The target is a PAS domain-containing protein from a Candidatus Lokiarchaeota archaeon, and the sequence used here may cover just one of its domains. The binder is an antibody Fv, made of a VH and a VL chain.

Target sequence: MGKNNINIEFFRGIIESIPAEIVIIDNNHKILLANKFAREKYSNSSPQLREGNSIFACHKNEKSHQIIQNAYDEIKKGKDRVYIYNSDETGKPAYLIAVRDSERNILGYYEWFE

Starting design: VH: QVQLQQSGAELVKPGASVKISCKASGYTSSVAVYNWVKQRPGKGLEWIGQIGTLTGKTNYNGKFKGKATLTADKSSSTAYMQFSSLTSEDSAVYFCARIDFIGGDDRGYWGQGTTLTVSS VL: DIQMTQTTSSLSASLGDRVSISCRASQDINDDLNWYQQKPDGTVKLLIHYADKLQSGVPSRFSGSGFGTDYSLTITNLEQEDIATYFCQQDYSDTRTFGAGTKLEIK

Predicted structure:
Amino acid sequence: MGKNNINIEFFRGIIESIPAEIVIIDNNHKILLANKFAREKYSNSSPQLREGNSIFACHKNEKSHQIIQNAYDEIKKGKDRVYIYNSDETGKPAYLIAVRDSERNILGYYEWFE
Amino acid sequence: QVQLQQSGAELVKPGASVKISCKASGYTSSVAVYNWVKQRPGKGLEWIGQIGTLTGKTNYNGKFKGKATLTADKSSSTAYMQFSSLTSEDSAVYFCARIDFIGGDDRGYWGQGTTLTVSS
Amino acid sequence: DIQMTQTTSSLSASLGDRVSISCRASQDINDDLNWYQQKPDGTVKLLIHYADKLQSGVPSRFSGSGFGTDYSLTITNLEQEDIATYFCQQDYSDTRTFGAGTKLEIK
């Protein structure tokens, strides 16, 4: 399996190519990766969706901060998927999704929009 | 390699409208942003605004809101900037600049510029 | 708006020299800074984005550095083709702004 060149650049390429906005966030609420669809959609963010920037700095709404923090707390309790709000654009639900290793340690999370 | 070709020079009267085009060719990303920039001699560069190719979302410099209108046509890989109610202050070279969002690093390209002259 | 200041408006250097062009932002811009080259014929290209990431096809003698409010473009082994005006630009806020430019001449 390893000789088939599955490496970090390959996984980054997969995430970049998924035709949905994806922002991956670490346990300190710092952006690890925003794919090209997310970067285009939120290109008017201040600050920009960049690796190392706080997701809370990019979302200026304090209510959104608390909703995300509460959802992350549920992830810490063991949930893999937590409803957060409905999108203002589509009316469809959005979720925080836990990213875990094989031992179920939390590596981070991402936002998912139906 | 992406190339941006802008429409030709424009000579117009005060009060008129003009529409400048910026056509991208080459291996372009389907996910990109066009920026528009004004350059007057001795006045430096001013950012006008941007438009995303996927969502069509626009963002304008407040100085140009109501003055400039940005559109894009995905099928022709062409962005447009329309100016209205032109005055002599609008005489400048106008650039389009495209950022292609490509895995790893994003890539930026500039058009050749379009000279706009507003003359009474 | 975030003001971008290039205090040096023009700079003379000799072929083979090393030069640095400074750019200061009126607030922390978290490395969201681009450098552009405008040739005398008016053509513009992006040299560096995110303070230090070199664009594909740009010679490695160009480099960017800095953090916070203070950024620099460094050119080593100056060549005749490097005659141009160099602009910094912040990409941090939703309203992008440019420095006034630094014109580089080869004496």

The site has a helical part, rich in charge, made of Glu16, Lys36, Phe37, Arg39, Glu40 and Lys41. It continues into loop residues Tyr42 through Gln48, Arg50 and Asn53. At the start, VH mostly faces the helical part and VL the loop.

Every structure and effect described here comes from a model's prediction of the interface, with nothing measured. Each step is compared with the reference, the best design up to that point. Antibody residues carry a VH or VL label and are numbered sequentially along each chain; unlabelled residues belong to the target.

## Step 1: VL D32G

With VL D32G in CDR-L1, the design is about as likely to bind, by the model, and the reference stays. Glycine gives up the aspartate's salt bridge to Arg50. Elsewhere, VL Tyr92 settles against Asn53 and VL Arg96 loses a hydrogen bond. The bridge seems dispensable, perhaps because VL Asp91 also pairs with Arg50 in this reference.

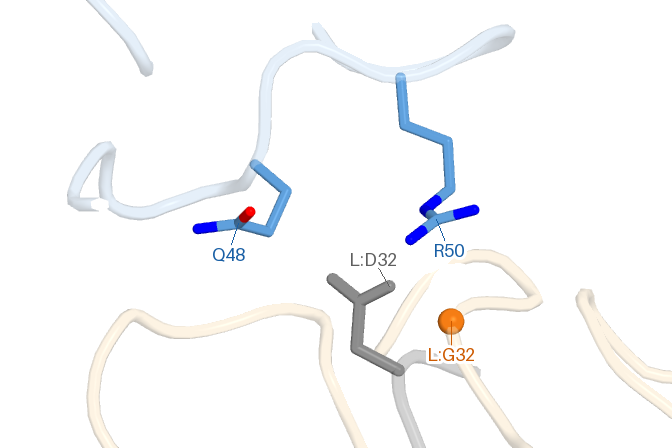
VL D32G beside Gln48 and Arg50, with the old side chain in gray, the new one in orange and target residues in blue. Only one of the repeated predictions is pictured each time, with dashes for its possible hydrogen bonds; a bond that most other predictions lack is treated as absent in the text.

## Step 2: VL R96S

VL R96S in CDR-L3 makes predicted binding far less likely and is dropped. The arginine hydrogen-bonds to the backbone of Ser43, and with serine the model cannot place the antibody reliably. Serine can form hydrogen bonds too, but is probably too short to fill this space.

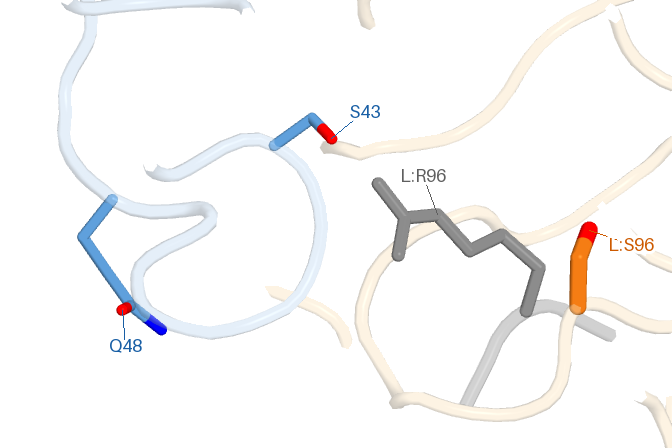
VL R96S with Ser43 and Gln48.

## Step 3: VL R96Y

The model rates VL R96Y more likely to bind, making it the new reference. Tyrosine keeps the hydrogen bond to the Ser43 backbone and adds one to Asn44, while VL Asp91 now rests against Gln48. A rigid ring tipped with a hydroxyl appears to suit this polar loop, offering reach without a charge.

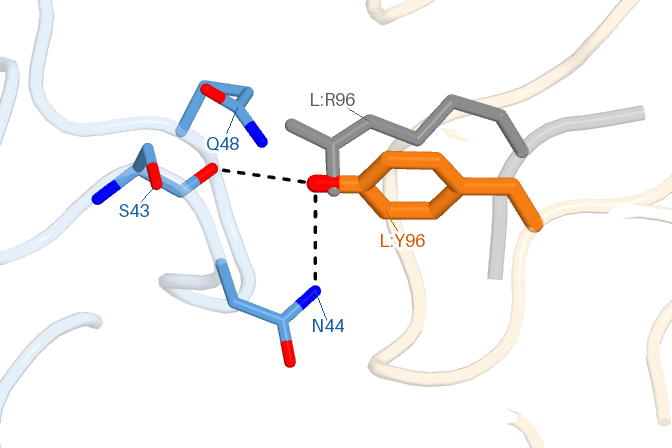
VL R96Y with Ser43, Asn44 and Gln48.

## Step 4: VH D106N

VH D106N in CDR-H3 lowers the modelled likelihood of binding and is not kept. Asparagine has nearly the shape of aspartate but no charge, and the salt bridge to Arg39 disappears. VH Thr55 also loses its packing with Glu40. A new hydrogen bond from VH Gln50 to Asn44 apparently does not compensate.

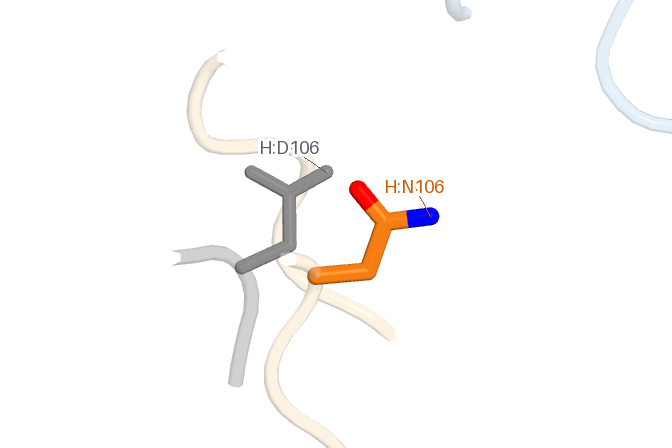
VH D106N, with the old binder laid onto the new pose and no target residue near enough to draw.

## Step 5: VH V31T and V33K

Together, VH V31T and V33K leave the design far less likely to bind, by the model, and are discarded. In the reference, both CDR-H1 valines lie against Glu40, and VH Val31 also meets Lys36 and Phe37. The variant has no dependable pose. Lysine might seem a natural partner for Glu40, but added length or polarity could spoil a snug fit.

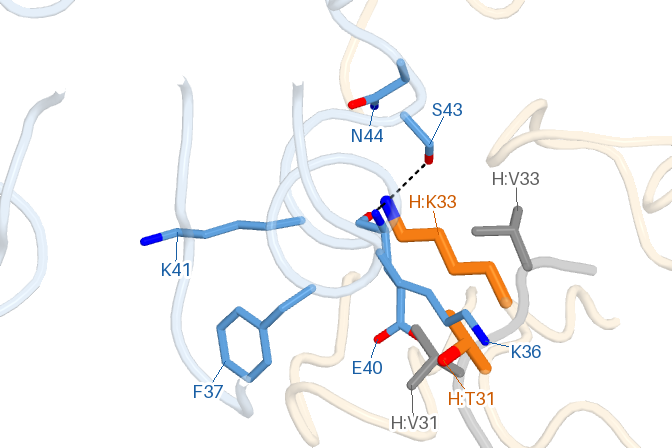
VH V31T and V33K with Lys36, Phe37, Glu40, Lys41, Ser43 and Asn44.

## Step 6: VH G52S and T55D

Predicted binding becomes much less likely with VH G52S and T55D in CDR-H2, so the reference stands. VH Gly52 only grazes Glu40, whereas VH Thr55 hydrogen-bonds to it through both backbone and side chain. The new pose is uncertain. Aspartate could repel Glu40, or serine could crowd the loop; this pair cannot separate the two.

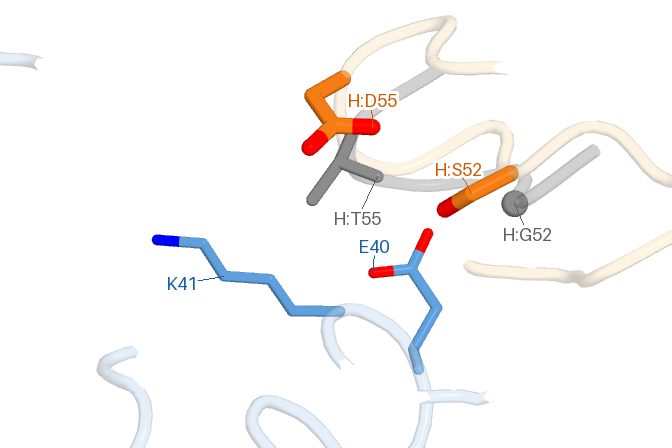
VH G52S and T55D near Glu40 and Lys41, with the variant laid onto the earlier pose.

## Step 7: VH V31K and VL Y96Q

VH V31K with VL Y96Q is far less likely to bind in the model and is set aside. No trustworthy pose emerges. Lysine brings positive charge near Lys36 where valine packed, and glutamine may be too short to reproduce the tyrosine's bonds to Ser43 and Asn44. Either could be responsible.

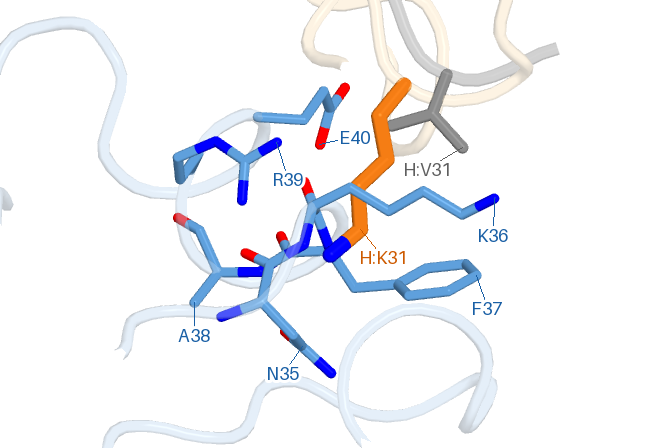
VH V31K near Lys36, Phe37, Arg39 and Glu40, with the variant laid onto the earlier pose.

## Step 8: VH V33L and VL Y96I

Combining VH V33L and VL Y96I sharply reduces the computed chance of binding, and neither is kept. Leucine adds bulk where valine meets Glu40, and isoleucine has no hydroxyl to offer Ser43 or Asn44. With the complex poorly defined, neither substitution can be singled out.

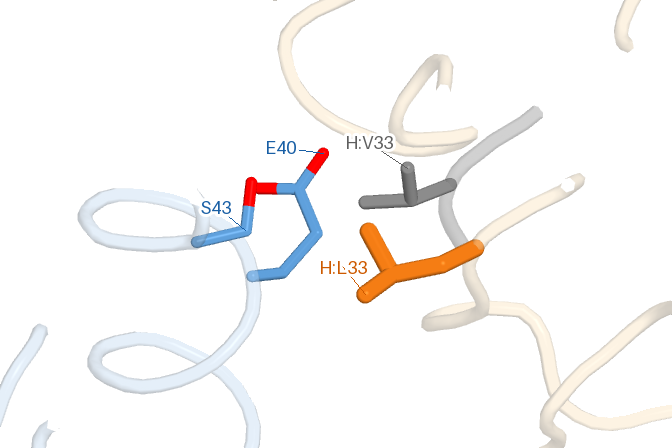
VH V33L with Glu40 and Ser43.

## Step 9: VH F101S and I102V

The model finds VH F101S with I102V far less likely to bind, leaving the reference unchanged. In CDR-H3, VH Phe101 covers Lys36, Arg39 and Glu40, while VH Ile102 only brushes Glu16 and Arg39. Long charged side chains have hydrocarbon stems that a ring can lie on. Losing that cover plausibly matters most, though the variant gives no reliable pose to check.

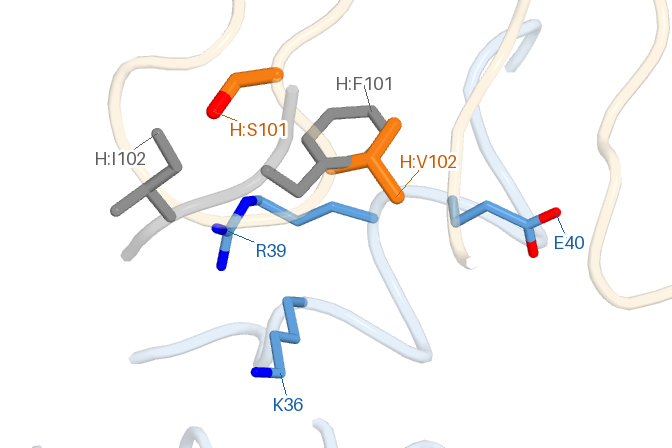
VH F101S and I102V near Lys36, Arg39 and Glu40, with the variant laid onto the earlier pose.

## Step 10: VL Y96T

On its own, VL Y96T makes the design much less likely to bind, by the model, and is rejected. The tyrosine's bonds to Ser43 and Asn44 give way to an unsettled complex. As with serine, a hydroxyl close to the backbone seems unable to do the job of one held out on a ring.

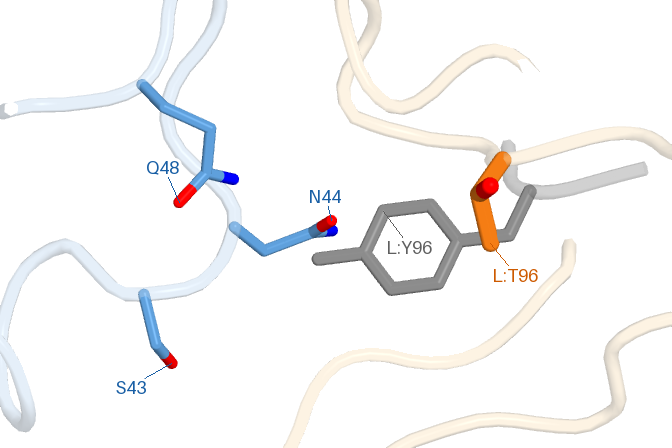
VL Y96T with Ser43, Asn44 and Gln48.

## Step 11: VH G52Y, T55D and F101K, with VL D32H

VH G52Y, T55D and F101K plus VL D32H make modelled binding far less likely, and all are dropped. The set puts bulk and negative charge near Glu40 and positive charge near Lys36 and Arg39. It also removes VL Asp32, which here engages Gln48 and Arg50. The pose is unreliable, and there are too many changes to name a cause.

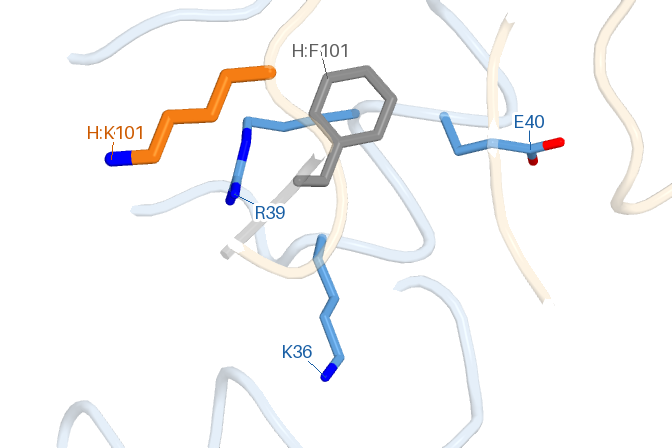
VH F101K near Lys36, Arg39 and Glu40, with the variant laid onto the earlier pose.

## Step 12: VH N59L and VL S93D

With VH N59L and VL S93D, the predicted odds of binding fall steeply, so the reference holds. VH Asn59 in CDR-H2 rests on Asn44, and VL Ser93 in CDR-L3 skims Asn44 and Ser46. The model cannot settle on a pose. A greasy leucine or an unpaired charge may sit badly against this neutral, polar stretch.

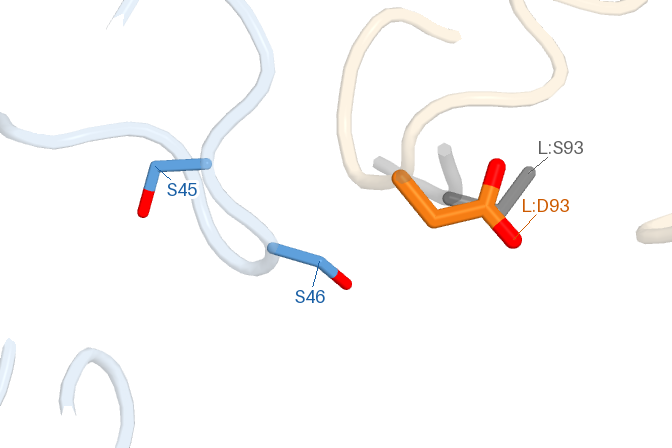
VL S93D near Ser45 and Ser46, with the variant laid onto the earlier pose.

## Step 13: VH N59S and VL D91F

VH N59S with VL D91F is more likely to bind, by the model, and becomes the reference. Serine stays against Asn44 and adds a hydrogen bond to it. In CDR-L3, phenylalanine keeps the aspartate's backbone hydrogen bond and packing with Gln48, presumably over a broader surface. Either substitution could contribute.

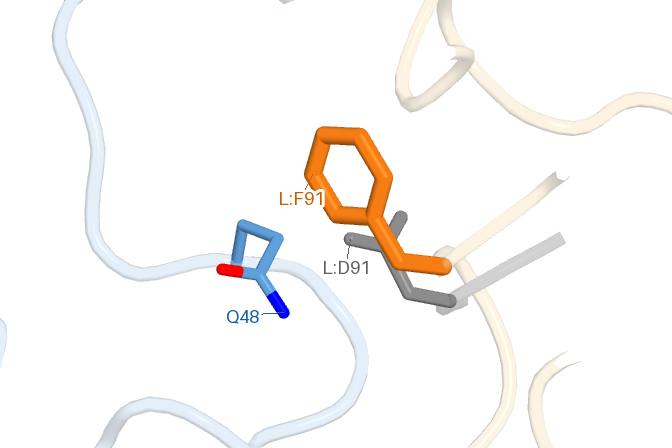
VL D91F with Gln48.

## Step 14: VL F91L

VL F91L makes predicted binding less likely, so phenylalanine stays. Leucine retains the backbone bond to Gln48 but loses the packing. VH Gln50 and VL Asp94 lose hydrogen bonds to Asn44, although VL Asp32 gains one to Gln48. This suggests that the flat ring matters beyond simply being hydrophobic.

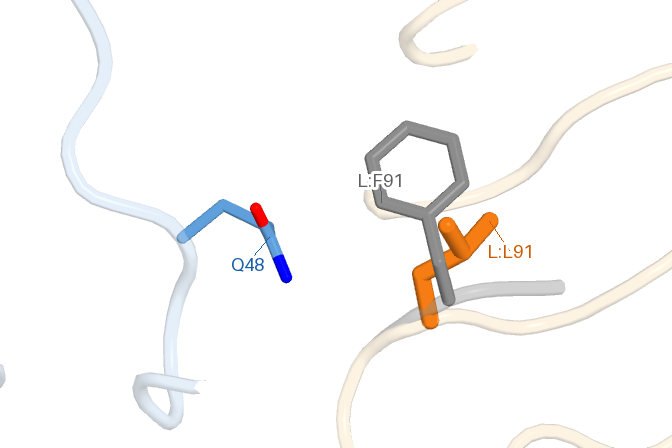
VL F91L with Gln48.

## Step 15: VH T53A, S59N and G103D, with VL D31N

The model judges VH T53A, S59N and G103D with VL D31N more likely to bind, and all four enter the reference. In CDR-H3, VH Asp103 forms a salt bridge with Lys36 that glycine could not, despite lying near the like-charged Glu16. VH Asn59 keeps the serine's contacts with Asn44.

The backbone bond from VH position 53 to Glu40 fades while VH Ala32 gains one, and VL Asn31 loses a faint contact with Arg50. VH Val33 and VH Asp100 now meet Ser43. The salt bridge is an appealing explanation, but it is never tested alone.

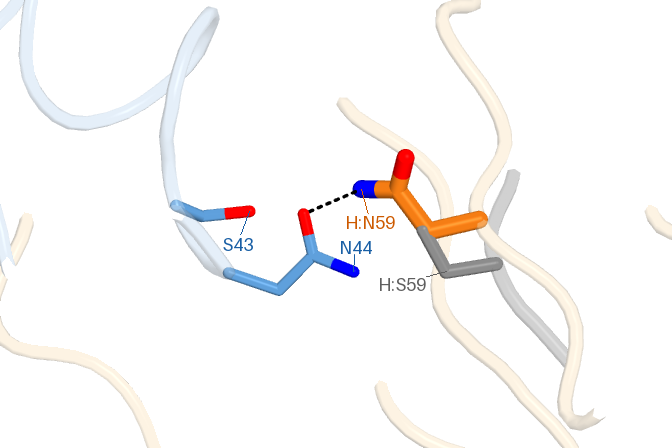
VH S59N with Ser43 and Asn44.

## Step 16: VH D100T

Binding is more likely, by the model, with VH D100T in CDR-H3, which is carried forward. The aspartate lies against Ser43, whereas threonine only just reaches Ser43 and Gln48. VL Asp94 gains packing with Asn44 as VL Tyr96 loses it. These contacts do not explain the gain, though removing a charge with no partner may help.

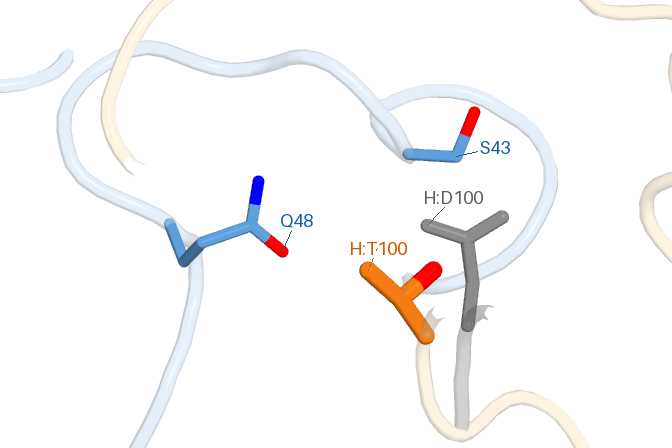
VH D100T with Ser43 and Gln48.

## Step 17: VH T55S

VH T55S leaves the modelled likelihood of binding essentially unchanged, and threonine is retained. Serine preserves both hydrogen bonds to Glu40 and leans on Lys41, while VH Ala32 and VH Lys57 each lose a hydrogen bond. The shared hydroxyl seems to matter more than threonine's methyl group.

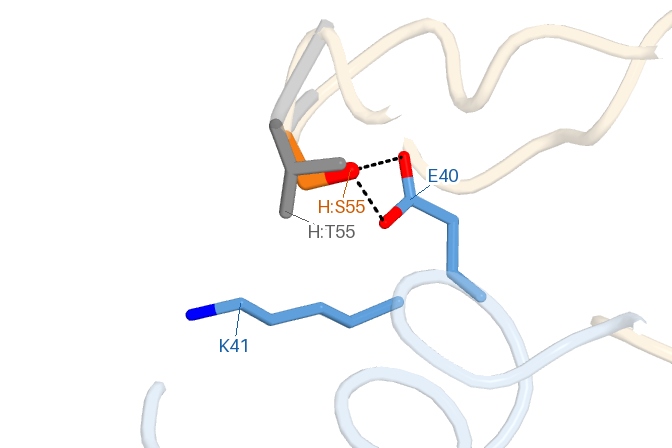
VH T55S with Glu40 and Lys41.

## The final design

The best design comes from step 16. It carries VH T53A, D100T and G103D with VL D31N, D91F and R96Y. By the model, it is far more likely to bind than the starting design, and its interface is predicted with confidence.

Final design: VH: QVQLQQSGAELVKPGASVKISCKASGYTSSVAVYNWVKQRPGKGLEWIGQIGALTGKTNYNGKFKGKATLTADKSSSTAYMQFSSLTSEDSAVYFCARITFIDGDDRGYWGQGTTLTVSS VL: DIQMTQTTSSLSASLGDRVSISCRASQDINNDLNWYQQKPDGTVKLLIHYADKLQSGVPSRFSGSGFGTDYSLTITNLEQEDIATYFCQQFYSDTYTFGAGTKLEIK

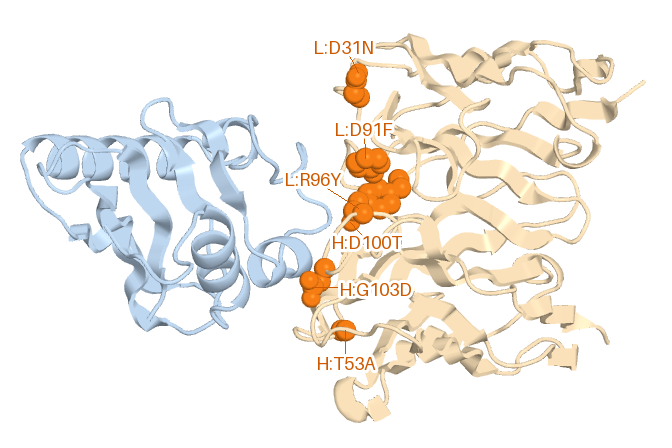
The final complex, with the target in pale blue, the binder in pale orange and side chains that differ from the start as orange spheres.

## What this target wants

Along the helix, the predictions favor surrounding Glu40 with compact valines at VH 31 and 33, backbone hydrogen bonds, and a small hydroxyl side chain at VH 55. They also favor VH Phe101 against Arg39 and acidic residues in CDR-H3 that can reach Arg39 or Lys36. The support for VH Asp106 is direct, although its bridge is absent from the final pose, while VH Asp103 arrives as part of a group.

Along the loop, they favor aromatic rings: VL Tyr96 reaching the Ser43 backbone and VL Phe91 against Gln48. Neutral polar residues suit VH 59 and 100, and the salt bridge from VL Asp32 to Arg50 looks optional, at least in the starting design.

The clearest things to avoid are a short side chain at VL 96, leucine at VL 91 and loss of the charge at VH 106. Extra bulk or charge around Glu40 and replacement of VH Phe101 also look risky in the model, though those are tried only in combination.